Nanobody against a cyanobacterial surface-adhesin protein E-like domain: variant log

Target (surface-adhesin protein E-like domain-containing protein, unclassified Cyanobacteriota; possibly one domain of it): MARLTITALLTVTAVPTLWQLPSLSQATRYVSVGIDEFNKATVYLDRQSIKKTGQTSYKYTIFSSNQPITEKKERFEEDIVVNCNKMNSIVHLGSRLYDATGRLVKTDPPPGTQDVSSSSGSTTYRNANRIVCKRGR
Starting binder (nanobody): EVQLLESGGGLVQPGGSLRLSCAASGRDISFFFMAWFRQAPGKERELVSEISWMGSTKYADSVKGRFTISRDNSKNTLYLQMNSLKPEDTAVYYCNAGRGISGRTYDYWGQGTLVTVSS

Structure prediction before any mutation:
């Protein structure tokens, strides 16, 4: 009974999920949710930004960049709230601009009234909302 | 909330030039898709030109090579340089500011400025 072999076996059976922790870095954290054809840029959802803000509501960050995801330099970031019971509508919170060196240069915080828009006409927000809202149980 | 004030409209002869300005207040236009629309009497409002927050531009076919959209984010102002003006360019020109990460999801409108091209 003092063999410790069971511990090594349990470690091996859990390792597939643990092996994925290093691979959850940029490749799985930042998920493409759309292409901005006008700017020739990719829009990414930051999966680590997803936070519950109400019973059916979640906050998340998306950003648009024409650079490879591994660089994450010049970009426009936006914070969004979605109510997963009303997925065709979003609330825009603050936005941020980063320069070519990846430095924050401007912030557009929400005014006294939050901007509301329809997500039904936007593939980018629909795709992001599907990901964000599927994680709720 | 953003307020948009157009100026620079007026009467000009065919072949002439005008520069329209749109001064924005209340919000930083660096975060917006900015555009010029126009509406001639009896016609639908149409997109003339658009500039994205990244600086990419689009033009209606009828104005390509004659009109240039630009903006000066330090002055929070949008411009439209209109050269080689034609009578068919006669319209009320509207400034438009749109928000959305990959395109417009909502927008704001100015009051308009009249451009008349007539001999």
């Amino acid at each position: 009974m003092a063999r410790l072999t069971i511990t090594a076996l349990l470690t091996v059976t859990a390792v597939p999920t643990l092996w994925q922790l290093p691979s959850l870095s940029q490749a799985t954290r930042y998920v493409s949710v759309g292409i901005d054809e006008f700017n020739k840029a990719t829009v990414y959802l930051d999966r680590q930004s997803i936070k519950k803000t109400g019973q059916t509501s979640y906050k998340y960050t998306i950003f648009s960049s024409n650079q490879p995801i591994t660089e994450k330099k010049e970009r426009f970031e936006e914070d969004i709230v979605v109510n997963c019971n009303k997925m065709n509508s979003i609330v825009h919170l603050g936005s941020r601009l980063y320069d070519a060196t990846g430095r924050l240069v401007k912030t557009d915080p929400p005014p006294g009234t939050q901007d509301v828009s329809s997500s039904s006409g936007s593939t980018t927000y629909r795709n992001a909302n599907r990901i964000v809202c599927k994680r709720g149980r | 909330e953003v307020q948009l004030l157009e100026s620079g409209g007026g009467l000009v002869q065919p072949g002439g030039s005008l520069r329209l300005s749109c001064a924005a207040s209340g919000r930083d236009i660096s975060f917006f898709f900015m555009a010029w629309f126009r509406q001639a009497p009896g016609k639908e409002r149409e997109l003339v030109s658009e500039i994205s927050w990244m600086g990419s531009t689009k033009y209606a076919d009828s104005v390509k090579g004659r009109f240039t959209i630009s903006r000066d984010n330090s002055k929070n102002t949008l411009y439209l340089q209109m050269n080689s003006l034609k009578p068919e360019d006669t319209a009320v020109y509207y400034c438009n500011a749109g928000r959305g990460i990959s395109g417009r999801t909502y927008d704001y409108w100015g009051q308009g400025t009249l451009v008349t091209v007539s001999s």

Structures and binding effects alike were computed with a model, not measured. Numbering ran sequentially along each chain, and all mutations were in the binder.

The site combined a greasy patch (target Val43, Ile62, Phe63, Phe76, Leu97) with charged and polar surroundings, including target Lys106, Asp108 and Asp115. In the starting model, CDR1 lay along target Lys106 to Asp108, with Arg27 and Asp28 forming salt bridges and Phe31 resting on the strand residues. CDR2 covered target Phe38 and Asn39. In CDR3, Ile101 sat in the greasy patch, Ser102 bonded to target Thr124, and Arg99 paired with target Asp108. Each variant below was built on the best design so far.

1. D28G/S56E likely disfavored complex formation relative to the best design so far, here the starting design, and was not kept. Asp28 in CDR1 had formed a salt bridge with target Lys106; Gly28 had no side chain to replace it. In CDR2, Ser56 had touched target Phe38 and hydrogen-bonded to target Asn39, and Glu56 kept only the Phe38 contact. The lost charge pairing probably contributed, though the two mutations were not separated.

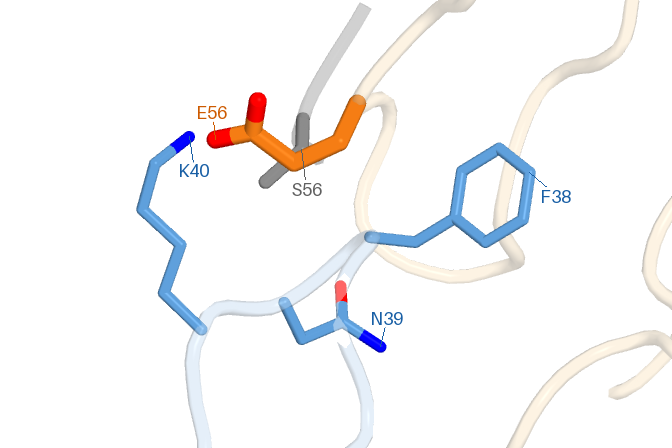
S56E in close-up, with the old side chain in gray, the new one in orange and target Phe38, Asn39 and Lys40 in blue. The close-ups each come from a single predicted structure, whose polar contacts are dashed; some don't hold up in repeat predictions, and the text doesn't count them.

2. F31L/F32H, logged against the best design so far, was predicted to be better and became the new reference. In CDR1, Phe31 had covered target residues from Phe76 to Asp108; Leu31 kept most of that surface but left target Ser95 and Arg96. Phe32 had no steady partner, while His32 came loosely near target Asp108. A polar histidine may have suited this charged edge better than an idle phenylalanine, but the pair was tested only together.

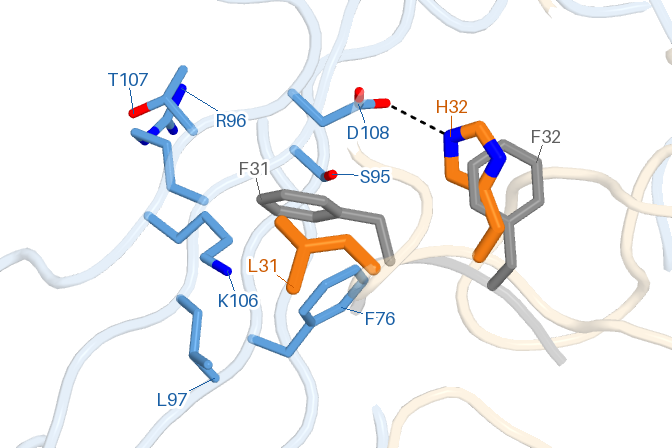
F31L and F32H in close-up, with target Phe76, Ser95, Arg96, Leu97, Lys106, Thr107 and Asp108.

3. M54F/S56Y was predicted to render the binder far less potent than the best design so far, and was dropped. Both positions were in CDR2. Phe54 kept Met54's contact with target Asn39 and added target Glu74. Tyr56 lost Ser56's contact with target Phe38 and exchanged its hydrogen bond to target Asn39 for one to target Asn66. The bulk of Tyr56 may have disturbed the loop, since contacts made by CDR3 were lost as well.

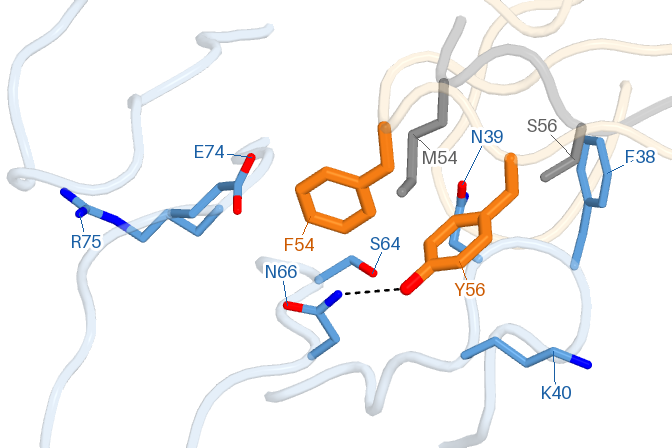
M54F and S56Y in close-up, with target Phe38, Asn39, Lys40, Ser64, Asn66, Glu74 and Arg75.

4. Due to K58M/Y108K, the interaction was predicted to be badly undermined, so the best design so far stood. Met58 in CDR2 still lay against target Phe38, as Lys58 had. In CDR3, Tyr108 had hydrogen-bonded to target Asp115, and Lys108 found no steady partner. Arg27 also lost its salt bridge with target Asp108. The missing polar contacts fit the result, but do not show which mutation was responsible.

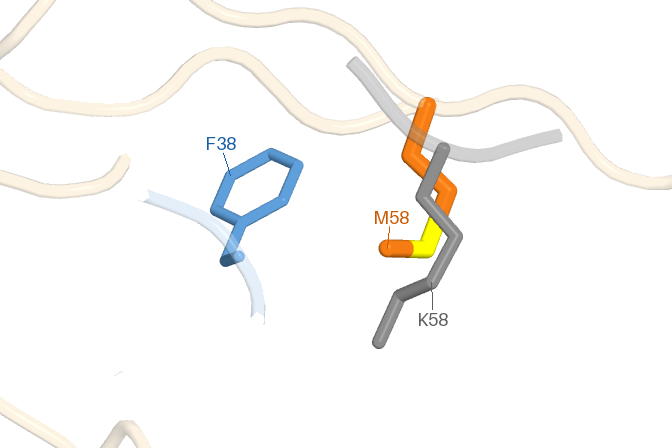
K58M in close-up, with target Phe38.

5. Once I101D/D107E was made, the interaction with the target was predicted to be severely undermined, and the variant was set aside. Ile101, in CDR3, had filled the greasy patch formed by target Val43, Ile62, Phe63 and Phe76. Asp101 gave that up for a hydrogen bond to target Ser122 and a contact with target Tyr125. Nearby, residue 107 switched its hydrogen bond from target Ser117 to target Gln114. A charged side chain was probably a poor replacement for isoleucine here.

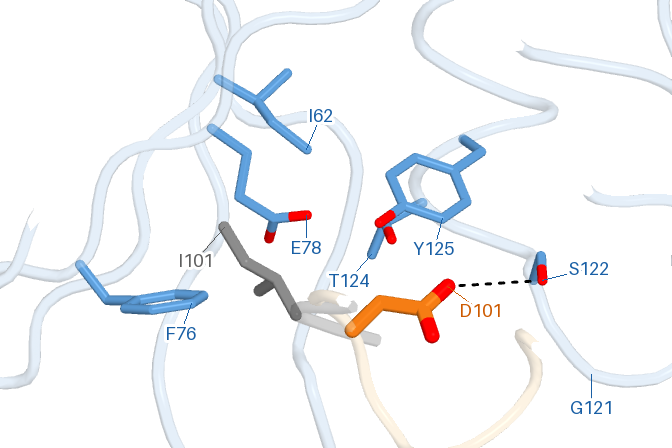
I101D in close-up, with target Ile62, Phe76, Glu78, Gly121, Ser122, Thr124 and Tyr125.

6. E50Y/G100S likely disfavored complex formation strongly, and the best design so far was unchanged. Glu50 in CDR2 had rested against target Phe38. Gly100 in CDR3 had come only lightly near target Phe76, Glu78, His92 and Tyr125. The variant's predicted structure was too uncertain for its new contacts to be read. Both mutations added bulk, which may have been hard to accommodate, but the contacts could not confirm it.

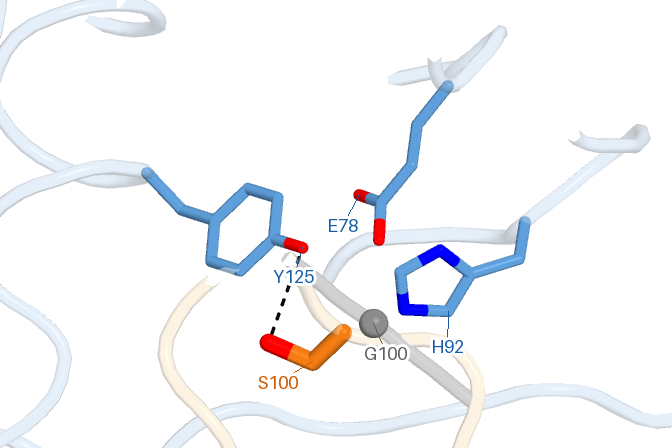
G100S in close-up, with target Glu78, His92 and Tyr125.

7. G100H/T105G, compared with the best design so far, was predicted to be far worse and was not carried forward. Both positions were in CDR3: Gly100 sat close to the target without firm contact, and Thr105 touched target His92. Again the model gave no trustworthy placement, so neither replacement's contacts could be described. Histidine is much larger than glycine, and crowding is a plausible but unproven reason.

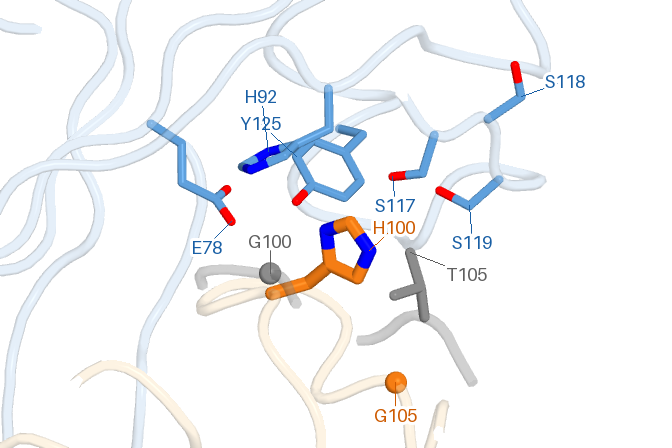
G100H and T105G in close-up, with target Glu78, His92, Ser117, Ser118, Ser119 and Tyr125.

8. L31F/I101V was predicted to render the binder far less potent than the best design so far, which therefore stayed in place. Phe31 in CDR1 regained target Ser95 and Arg96 while keeping Leu31's contacts. In CDR3, Val101 held most of Ile101's surroundings but lost target Phe63. Arg27 gave up its salt bridge with target Asp115. Valine's smaller side chain may have filled the patch less well, yet the contacts hardly account for so large a drop.

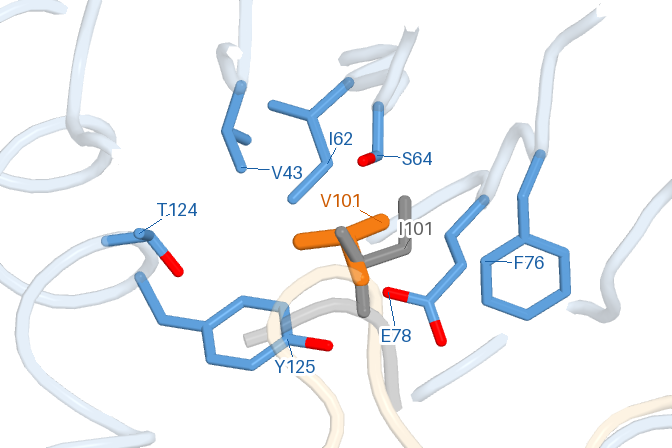
I101V in close-up, with target Val43, Ile62, Ser64, Phe76, Glu78, Thr124 and Tyr125.

9. Due to L31M/M54Q, the interaction was predicted to be essentially undisturbed, and the best design so far was retained. Met31 in CDR1 reached target Ser95 and Arg96 but left target Leu97, whereas Gln54 in CDR2 kept Met54's contact with target Asn39. Methionine is also flexible and largely nonpolar, like leucine, which may explain why little changed at position 31.

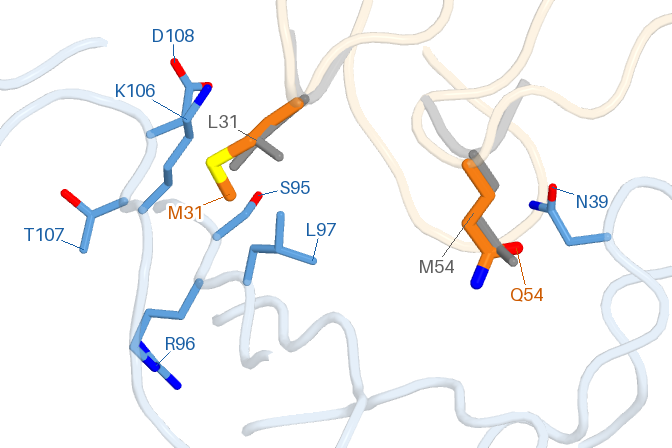
L31M and M54Q in close-up, with target Asn39, Ser95, Arg96, Leu97, Lys106, Thr107 and Asp108.

10. Once S30N/M54F was made, the interaction with the target was predicted to be strengthened, and this variant became the best design so far. In CDR1, Ser30 had hydrogen-bonded to target Lys106; Asn30 instead bonded to target Ser95 and, through its backbone, to target Asp108. In CDR2, Met54 had touched only target Asn39, while Phe54 also covered target Asn66, Glu74, Arg75 and Phe76. The whole binder shifted, and His32 gained a hydrogen bond to target Asp36. Phe54's larger aromatic surface probably helped, but Asn30 arrived with it.

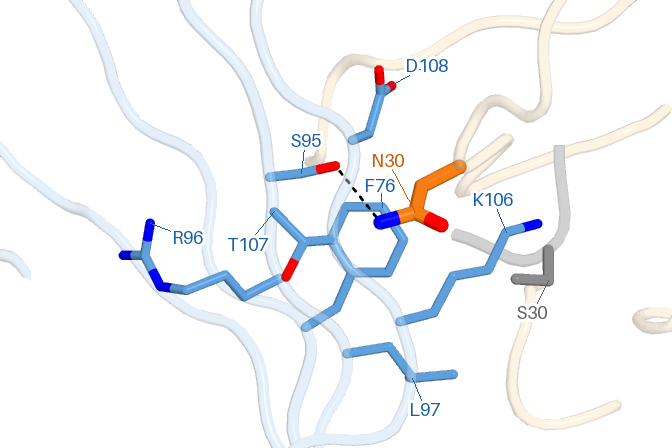
S30N in close-up, with the old binder laid onto the new pose and target Phe76, Ser95, Arg96, Leu97, Lys106, Thr107 and Asp108.

11. F54D/I101R likely disfavored complex formation, and the best design so far was kept. Asp54 in CDR2 left the broad surface used by Phe54 and touched target Phe38 instead. Arg101 in CDR3 retained only target Phe76 from Ile101's many contacts. The binder also shifted, with Asn30 losing its bond to target Ser95. Putting charge in place of two hydrophobic side chains probably cost contact at both sites.

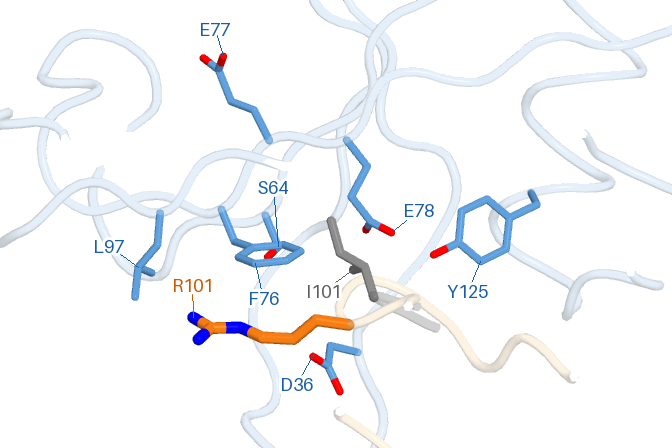
I101R in close-up, with target Asp36, Ser64, Phe76, Glu77, Glu78, Leu97 and Tyr125.

12. E50P/S102A, set against the best design so far, was predicted to be far worse and went no further. Pro50 in CDR2 still lay on target Phe38, as Glu50 had. In CDR3, Ser102's side chain had hydrogen-bonded to the backbone of target Ile35 and to target Glu37, Ser122 and Thr124. Ala102 kept a backbone bond to target Ser122 and contacts with target Thr124 and Tyr125. Alanine has no hydroxyl, so the loss of those side-chain bonds probably mattered, although proline's share is unknown.

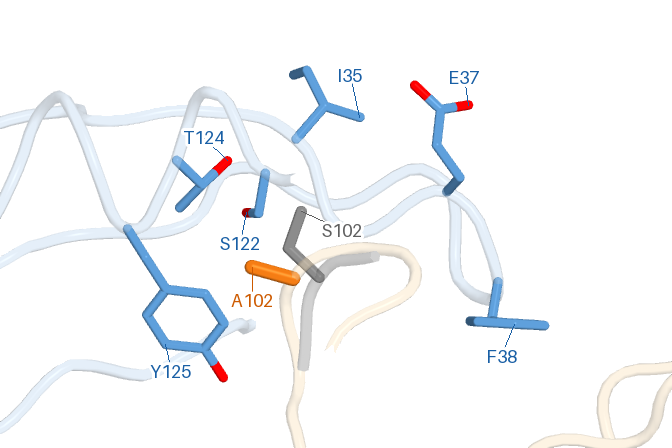
S102A in close-up, with target Ile35, Glu37, Phe38, Ser122, Thr124 and Tyr125.

13. D28Y/Y106K was predicted to render the binder less potent than the best design so far, and was not adopted. In CDR1, Tyr28 gave up Asp28's salt bridge with target Lys106 and lay on target Asp108, Pro109 and Pro110. In CDR3, the binder's Tyr106 had covered target Asp115 and Ser117, while its lysine replacement turned to target His92. The lost charge pair is a likely factor, but not an isolated one.

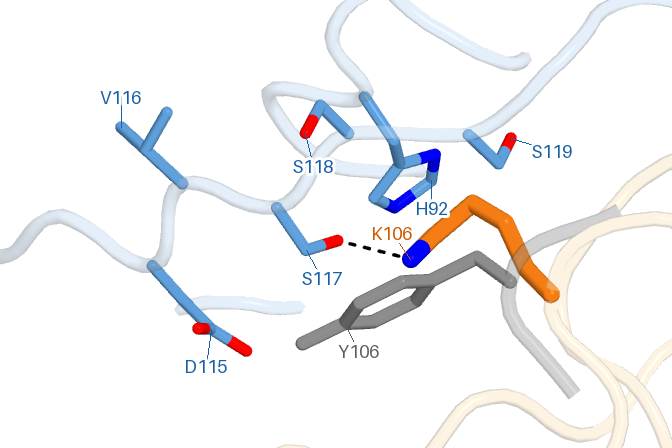
Y106K in close-up, with target His92, Asp115, Val116, Ser117, Ser118 and Ser119.

14. Due to F54L/G100L, the interaction was predicted to be heavily undermined, leaving the best design so far as it was. Leu54 in CDR2 kept target Asn39, Asn66 and Glu74 but lost target Arg75 and Phe76. Leu100 in CDR3 moved against target His92, where Gly100 had made only slight contacts nearby. Thr57 also lost its backbone hydrogen bond to target Lys40. Leucine's bulk at position 100 may have strained the fit.

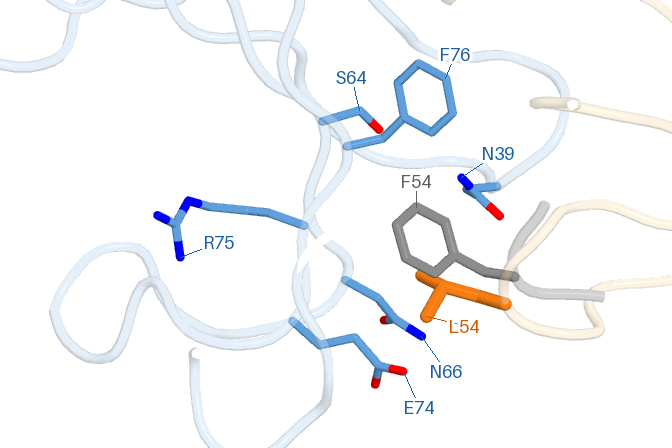
F54L in close-up, with target Asn39, Ser64, Asn66, Glu74, Arg75 and Phe76.

15. Once I101Y/S102Y was made, the interaction with the target was predicted to be severely undermined, and the variant was discarded. These CDR3 neighbors had done different jobs in the best design so far: Ile101 filled the greasy patch, and Ser102 hydrogen-bonded to target Ile35, Glu37, Ser122 and Thr124. With two tyrosines, no reliable arrangement was predicted. Their combined size may have been too much for this tight region.

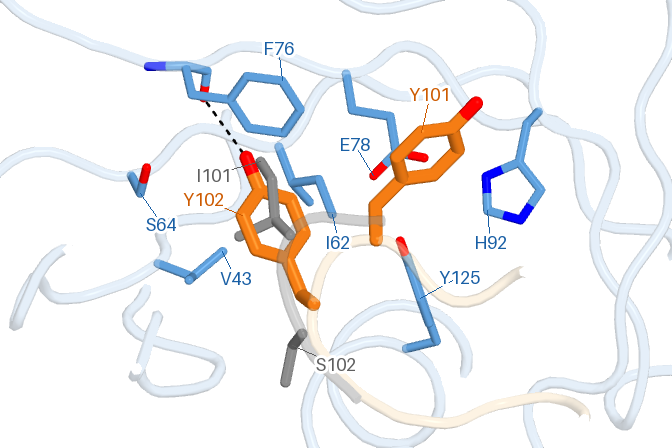
I101Y and S102Y in close-up, with target Val43, Ile62, Ser64, Phe76, Glu78, His92 and Tyr125.

16. F33L/S56R likely disfavored complex formation, and the best design so far held its place. Leu33 in CDR1 kept Phe33's contact with target Phe38. In CDR2, Ser56 had touched target Asn39; Arg56 added target Phe38 and Lys40 and bonded to the backbone of Phe38. The binder shifted, however, and Ile29 lost its backbone bond to target Lys106. Arginine's positive charge beside target Lys40 was probably unfavorable.

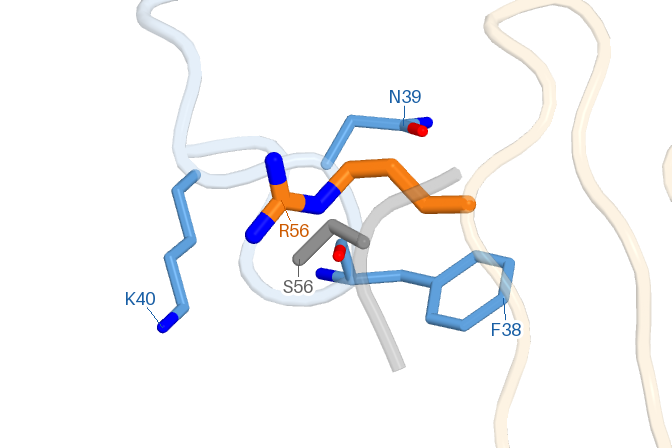
S56R in close-up, with target Phe38, Asn39 and Lys40.

17. I101Y/T105S, judged against the best design so far, was predicted to be far worse and was not carried forward. Tyr101 in CDR3 kept many of Ile101's neighbors and gained hydrogen bonds to target Ser64 and Phe76, but lost contact with target Phe63. Ser105 moved from target Tyr125 to target Gln114. The added contacts do not explain the result; a bulky, partly polar tyrosine may simply have fitted this patch less well than isoleucine.

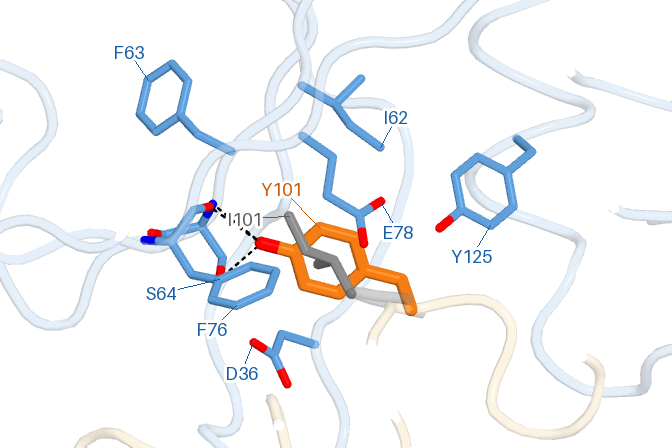
I101Y in close-up, with target Asp36, Ile62, Phe63, Ser64, Phe76, Glu78 and Tyr125.

The overall best was therefore the S30N/M54F variant, which also carried F31L/F32H. It was predicted to be far better than the starting design.

Final binder: EVQLLESGGGLVQPGGSLRLSCAASGRDINLHFMAWFRQAPGKERELVSEISWFGSTKYADSVKGRFTISRDNSKNTLYLQMNSLKPEDTAVYYCNAGRGISGRTYDYWGQGTLVTVSS

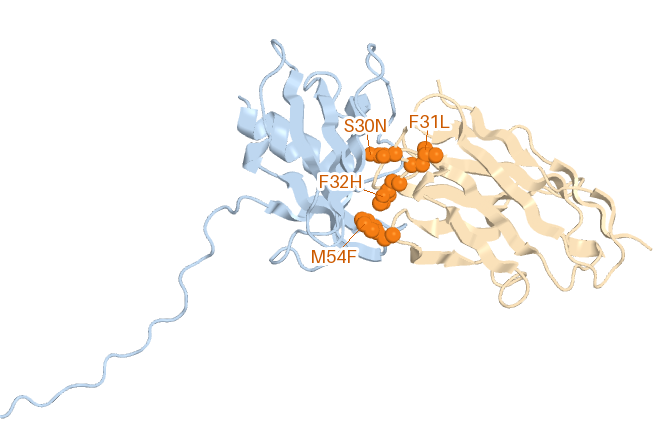
The whole final complex, with the target in pale blue, the binder in pale orange and the side chains that differ from the start as orange spheres.

What this target wants from a binder

The predictions favored a hydrophobic anchor at position 101, sized like isoleucine, against target Val43, Ile62, Phe63 and Phe76. Asp, Arg, Val and Tyr all lost there, though always alongside another mutation. Next to it, position 102 appeared to need a small side chain with a hydroxyl, since both Ala and Tyr lost. Position 100 seemed best left as glycine: Ser, His and Leu each came with a large predicted drop.

In CDR2, a broad aromatic at position 54 looked useful over target Asn66, Glu74, Arg75 and Phe76, provided its neighbors suited it: Phe54 lost beside Tyr56 and won beside Asn30. Serine remained the favored choice at position 56, where Glu, Tyr and Arg all lost in pairs.

In CDR1, an acidic residue at position 28 matched target Lys106, and both replacements lost. Asn30, Leu31 and His32 belonged to the best design, but their separate contributions remain unknown; Met31 was tolerated alongside Gln54. Arg27 and Arg99 formed salt bridges with target Asp108 and Asp115 in the final model. They were never varied, so keeping them is a cautious choice rather than a tested one.

The predictions advise against placing charge in the greasy patch, bulk at position 100, or a positive charge near target Lys40. More contacts alone did not guarantee a better prediction.